Mutating an antibody Fv against a mycobacterial ESAT-6-like protein

A lysine projects from a helix of the target, an ESAT-6-like protein from Mycobacteriaceae, offering an antibody both a hydrocarbon stem and a charged tip. The helical surface around it includes polar side chains, several carboxylates and a patch of small residues.

Target sequence: MSQIRHSFAAIEGQLAEMTGTVAVLTAKREEMDSELTTWTNYWHGDAHEAANQFSRRVTSTLDNVITATNNYIKKANIANEEMRAQEATNAAQWA

Starting Fv: VH: EVQLVESGGGLVQPGGSLRLSCAASGFTISDYNMDWVRQAPGKGLEWVADVYPEEGLIIYNQRFKGRFTLSVDRSKNTLYLQMNSLRAEDTAVYYCARQQGRLRYFDYWGQGTLVTVSS VL: DIQMTQSPSSLSASVGDRVTITCKASQDIIILVAWYQQKPGKAPKLLIYSARRLQTGVPSRFSGSGSGTDFTLTISSLQPEDFATYYCQQGYGPRYTFGQGTKVEIK

Every structure and outcome here is a computer prediction, and none has been measured at the bench. Numbering runs sequentially along each chain, and residues without a heavy-chain or light-chain label belong to the target.

At the start, that lysine, K74, forms a salt bridge with heavy-chain D50, hydrogen-bonds to heavy-chain N33 and lies against heavy-chain L57 and I59. Heavy-chain R102 pairs with E30 and D63, while the light chain covers the small residues around A23. Each mutant is compared with the parent sequence, the best design so far.

Heavy-chain Y52N, L57I and I58Y with light-chain R95H leave predicted binding about the same. The new asparagine hydrogen-bonds to N71 where the tyrosine packed, but heavy-chain residue 57 loses I78, and the salt bridges to E81 and K74 disappear. The contacts do not explain why these losses cost so little. The parent sequence is kept.

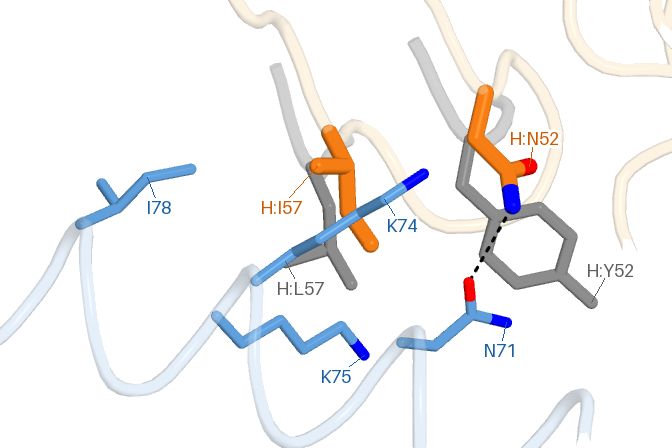
Heavy-chain L57I and Y52N beside N71, K74, K75 and I78, with old side chains gray, new ones orange and target residues blue. Throughout, dashed lines are the polar contacts of just the one model drawn; the text counts only contacts that most of the models share.

The mutant carrying heavy-chain R102Q and light-chain S50K, R53K and Y92H is predicted to bind much more weakly. It has no reliable docked structure. Removing the arginines that pair with E30, D33 and D63 is a plausible cause, though no mutation can be singled out.

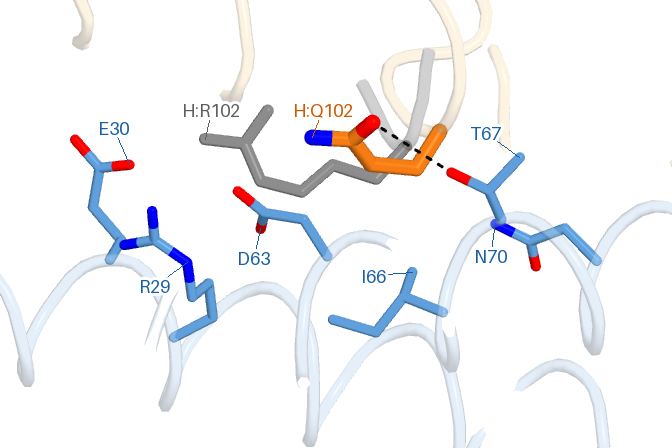
Heavy-chain R102Q with R29, E30, D63 and I66.

With heavy-chain R102S and light-chain Y92N, the modelled interaction gets weaker. Serine hydrogen-bonds to D63 but cannot replace the salt bridges, and asparagine only grazes the T19, G20 and A23 patch that the tyrosine covered. New hydrogen bonds to T67, N70 and N71 apparently do not compensate.

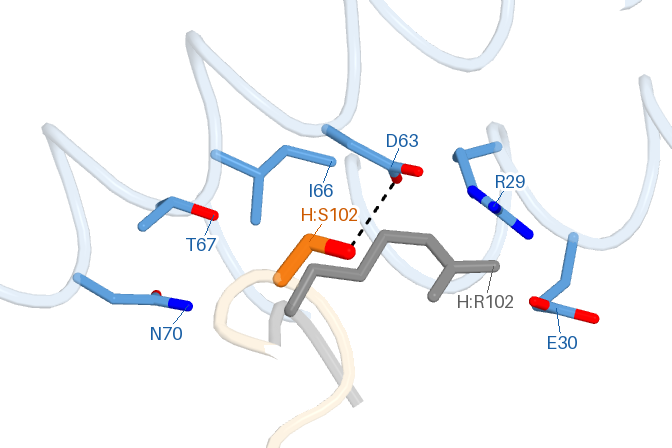
Heavy-chain R102S near E30, D63, I66 and T67.

Light-chain I31R and S50A also weaken the modelled interaction. The original residues rest against A27 and E30, respectively, and the mutant's placement is uncertain. A long, charged arginine may be a poor partner for the methyl group of A27.

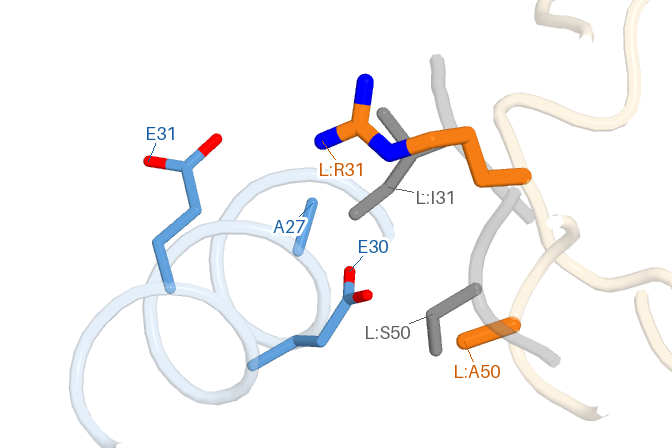
Light-chain I31R and S50A beside A27, E30 and E31.

Combining heavy-chain Y52N and L57F with light-chain Y92F and R95L makes predicted binding far weaker. The mutations alter residues that pack around N71 and A23 and remove the charge that pairs with E81. Without a trustworthy model of the complex, their effects cannot be traced.

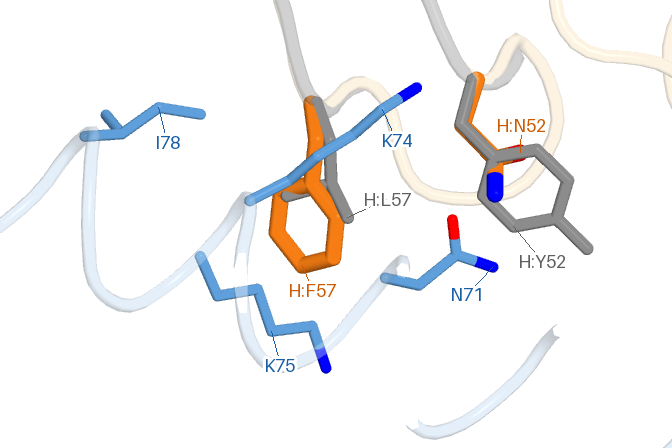
Heavy-chain L57F and Y52N, overlaid on the parent's pose, near N71, K74, K75 and I78.

The single mutant heavy-chain G101N is predicted to bind more tightly. Glycine at this CDR-H3 position makes no lasting contact, whereas asparagine packs against T67. Light-chain I31 also gains E30, and light-chain Y92 gains a hydrogen bond to the G20 backbone, which suggests that filling the gap helps seat the whole Fv. This mutant becomes the parent sequence.

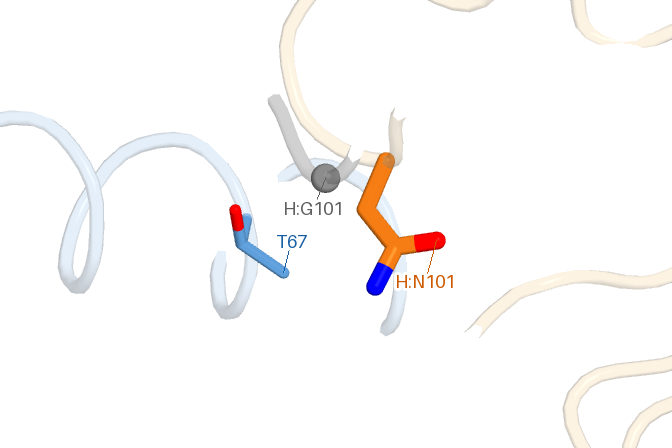
Heavy-chain G101N next to T67.

Heavy-chain L57Y, I58Y and R102K with light-chain P94T give a weaker modelled interaction. Lysine keeps the salt bridge to D63 but loses E30 and I66, so the reach and broad tip of arginine probably matter as well as its charge. Hydrogen bonds form to N71 and N77, while others to K74 and G20 are lost.

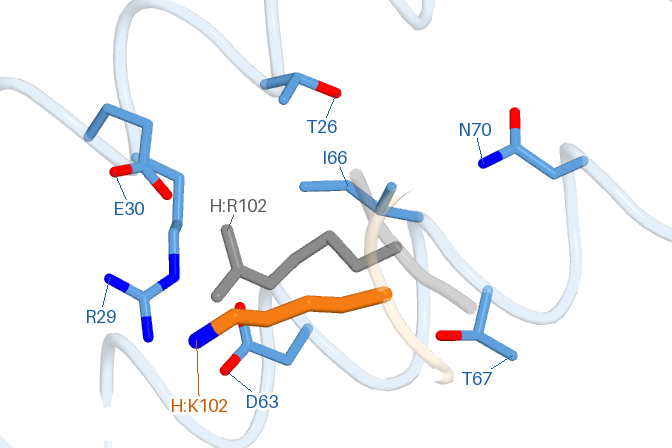
Heavy-chain R102K among R29, E30, D63 and I66.

When heavy-chain D50N and I59Y accompany light-chain Y92F and R95Y, the Fv is predicted to bind far more weakly. No dependable arrangement emerges. Chemically, the mutant lacks the charges that pair with K74 and E81, along with the hydroxyl that probably bonds to G20, and any of these losses could contribute.

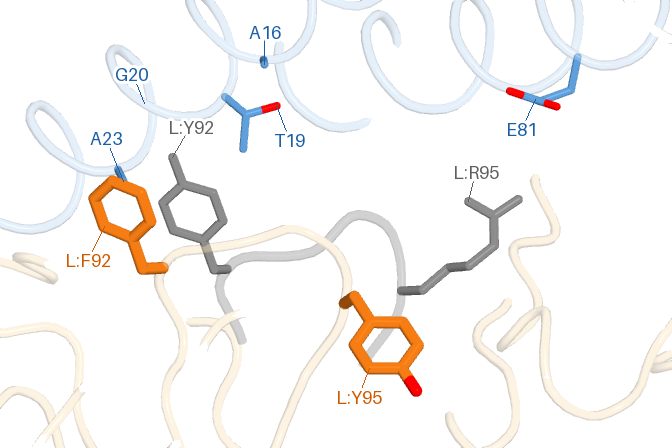
Light-chain Y92F and R95Y with T19, G20, A23 and E81.

Heavy-chain Y52N together with the reversion N101G greatly weakens the modelled interaction, leaving the binding geometry unresolved. The side chains that pack against N71 and T67 are replaced at once. The reversion presumably gives up the earlier gain, and losing the aromatic ring may add to the cost.

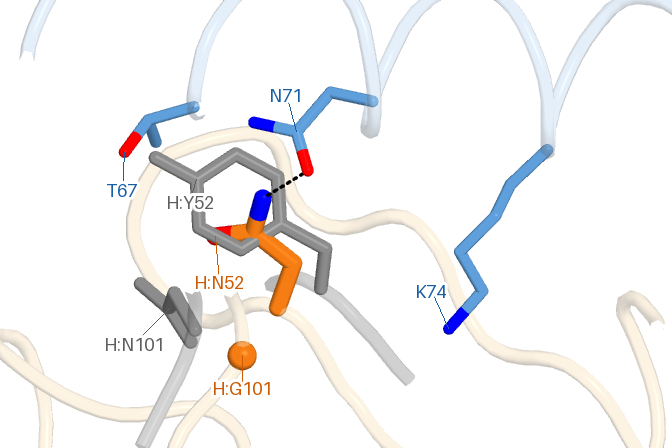
Heavy-chain Y52N and N101G near T67, N71 and K74.

For heavy-chain I59F with light-chain I30V, S50Q and Y92W, predicted binding is again much weaker. The parent residues pack across the site, from G20 and V24 to E30, K74 and I78. The larger replacements may crowd these surfaces, but the model is too uncertain to show it.

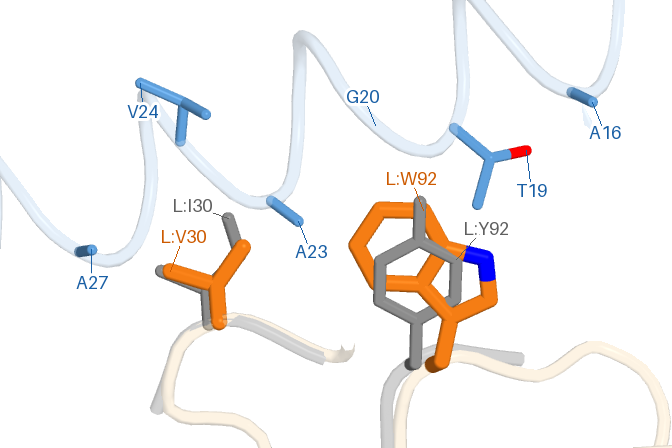
Light-chain Y92W and I30V, superimposed on the parent's pose, beside T19, G20, A23 and V24.

Light-chain S50D and R95K yield a mutant predicted to bind more weakly. Aspartate places a negative charge beside E30, where repulsion is likely, and lysine fails to maintain the arginine's salt bridge to E81. As in the heavy chain, keeping a positive charge does not guarantee keeping an ion pair.

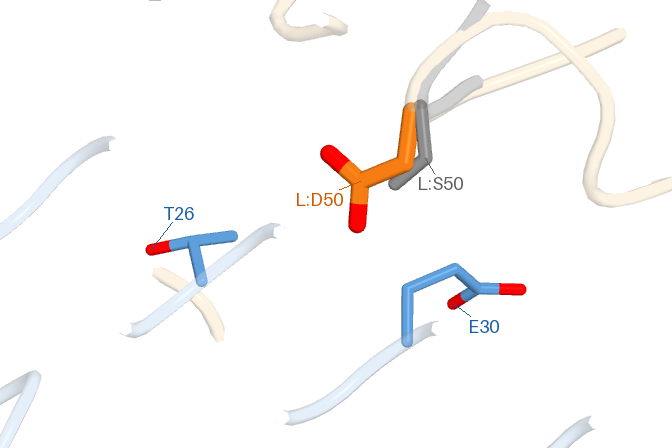
Light-chain S50D beside T26 and E30.

With heavy-chain L57F alone, the modelled interaction gets weaker. Leucine lies across N71, K74, K75 and I78, whereas phenylalanine keeps only N71 and K75, and heavy-chain N33 loses its hydrogen bond to K74. With these neighbors, the flat ring seems to fit the helix less well than the branched side chain.

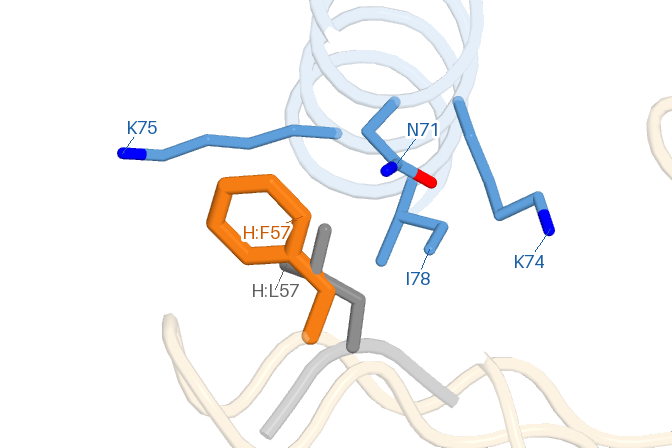
Heavy-chain L57F with N71, K74, K75 and I78.

The pair heavy-chain V51T and light-chain I30L weakens predicted binding. Threonine, like valine, scarcely reaches K74, and leucine keeps A23 and V24 while adding A27. However, heavy-chain N33 and light-chain Y92 lose their hydrogen bonds to K74 and G20, so small shifts elsewhere may outweigh the extra packing.

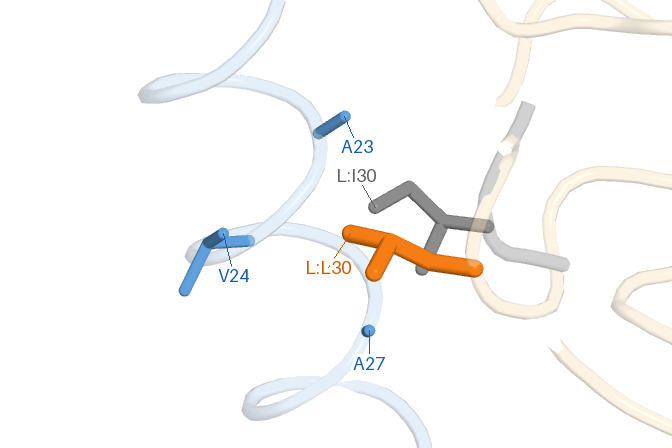
Light-chain I30L against A23, V24 and A27.

A mutant with heavy-chain L57R, I59H and L103I plus light-chain Y92L is predicted to bind much more weakly. It cannot be placed on the target with confidence. Possible causes include bringing arginine near K74 and K75 and removing the ring that covers G20.

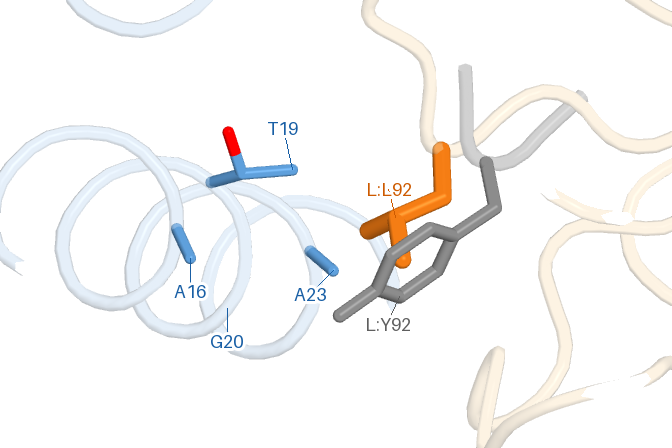
Light-chain Y92L near A16, T19, G20 and A23.

Heavy-chain E54K, L57F and I58T with light-chain P94I make the modelled interaction stronger. The isoleucine packs against K74 and N77, where proline only brushed N77, and light-chain Y96 gains a hydrogen bond to K74 as heavy-chain N33 loses its own. Heavy-chain K54 and T58 make no persistent contact. The phenylalanine, unfavorable alone, now touches K74, K75 and I78, so its fit appears to depend on the accompanying mutations. All four pass into the parent sequence.

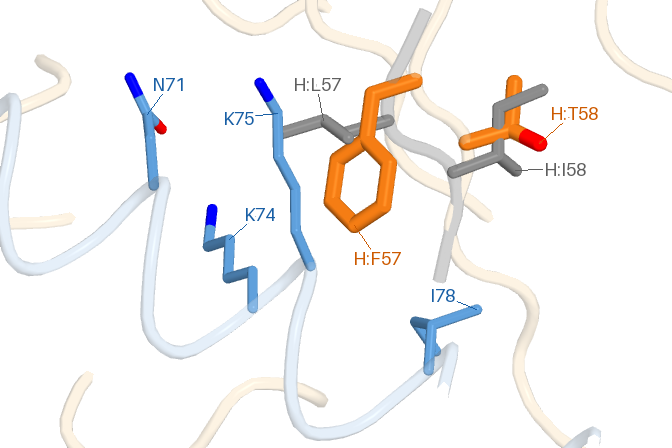
Heavy-chain L57F and I58T beside N71, K74, K75 and I78.

After heavy-chain Q99L and R104Q, the Fv is predicted to bind more tightly. The leucine stays at the fringe of K74, while the new glutamine hydrogen-bonds to that lysine in place of arginine's packing against N70. A neutral acceptor plausibly suits K74 better than another positive charge, although neither mutation is tested alone. Heavy-chain N33 and N101 gain hydrogen bonds to N71 and the T67 backbone, and heavy-chain F57 exchanges I78 for N71. Both mutations are carried forward.

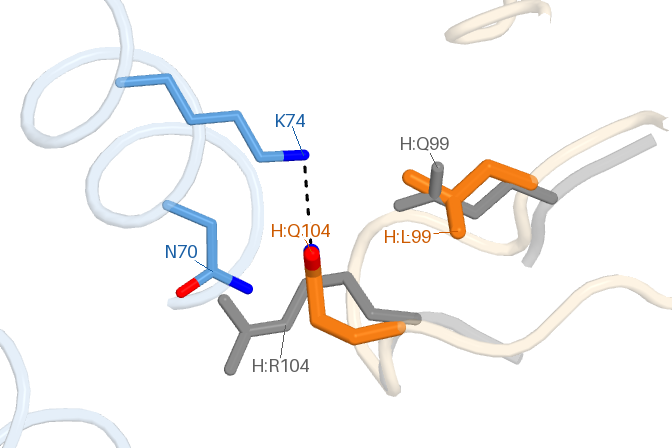
Heavy-chain R104Q and Q99L near N70 and K74.

Light-chain I30P makes the modelled interaction far weaker. Isoleucine covers A23 and V24, whereas proline has no stable contact, and neighboring light-chain I31 loses A27. Proline restricts the backbone and may reshape CDR-L1. Across the interface, heavy-chain N101 loses its hydrogen bonds to T67 and K74, and a restored salt bridge from heavy-chain D50 to K74 does not rescue the mutant.

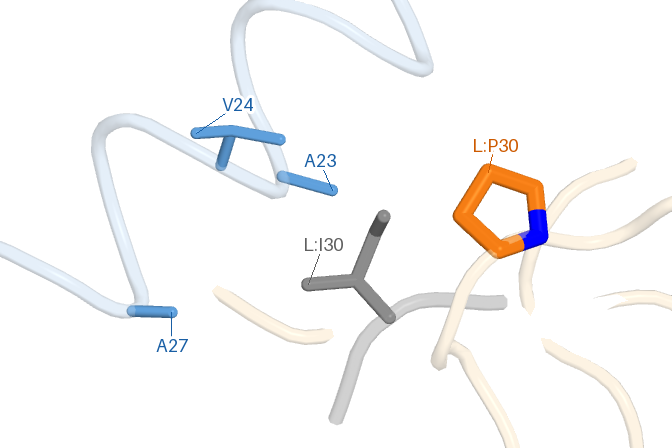
Light-chain I30P with A23, V24 and A27.

The best design carries heavy-chain E54K, L57F, I58T, Q99L, G101N and R104Q with light-chain P94I. It is predicted to bind much more tightly than the starting Fv, and its interface is modelled with confidence.

Final Fv: VH: EVQLVESGGGLVQPGGSLRLSCAASGFTISDYNMDWVRQAPGKGLEWVADVYPKEGFTIYNQRFKGRFTLSVDRSKNTLYLQMNSLRAEDTAVYYCARLQNRLQYFDYWGQGTLVTVSS VL: DIQMTQSPSSLSASVGDRVTITCKASQDIIILVAWYQQKPGKAPKLLIYSARRLQTGVPSRFSGSGSGTDFTLTISSLQPEDFATYYCQQGYGIRYTFGQGTKVEIK

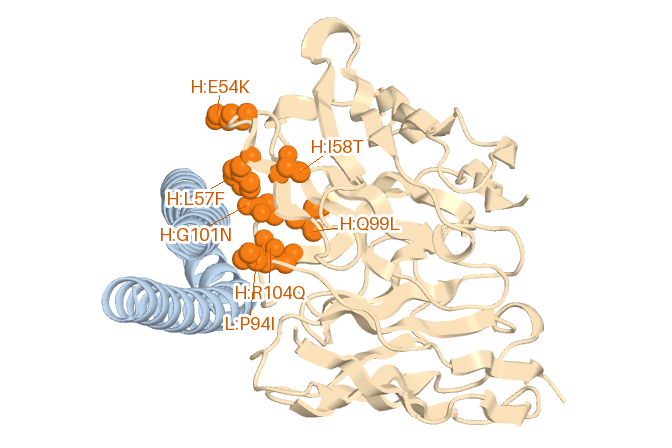
The final complex, with the target pale blue, the Fv pale orange and side chains that differ from the start as orange spheres.

Around K74, the predictions favor neutral hydrogen-bond partners for the tip (heavy-chain N101 and Q104, light-chain Y96) and hydrophobic side chains along the stem (heavy-chain F57 and I59, light-chain I94). Heavy-chain N101, which also engages T67, is the only improvement shown in isolation, and heavy-chain F57 is favored only in combination. For the acidic residues, the predictions favor arginine: heavy-chain R102 at E30 and D63, light-chain R53 at E30 and D33, and light-chain R95 at E81, although one mutant loses that last pairing with little net change. The small residues from T19 to A27 are best covered by aliphatic light-chain I30, I31 and L32 and by the ring and hydroxyl of light-chain Y92.

The clearest thing to avoid is proline at light-chain position 30. Less directly, the combined mutants argue against an acidic side chain beside E30, a shorter replacement for heavy-chain R102 and substitution of light-chain Y92.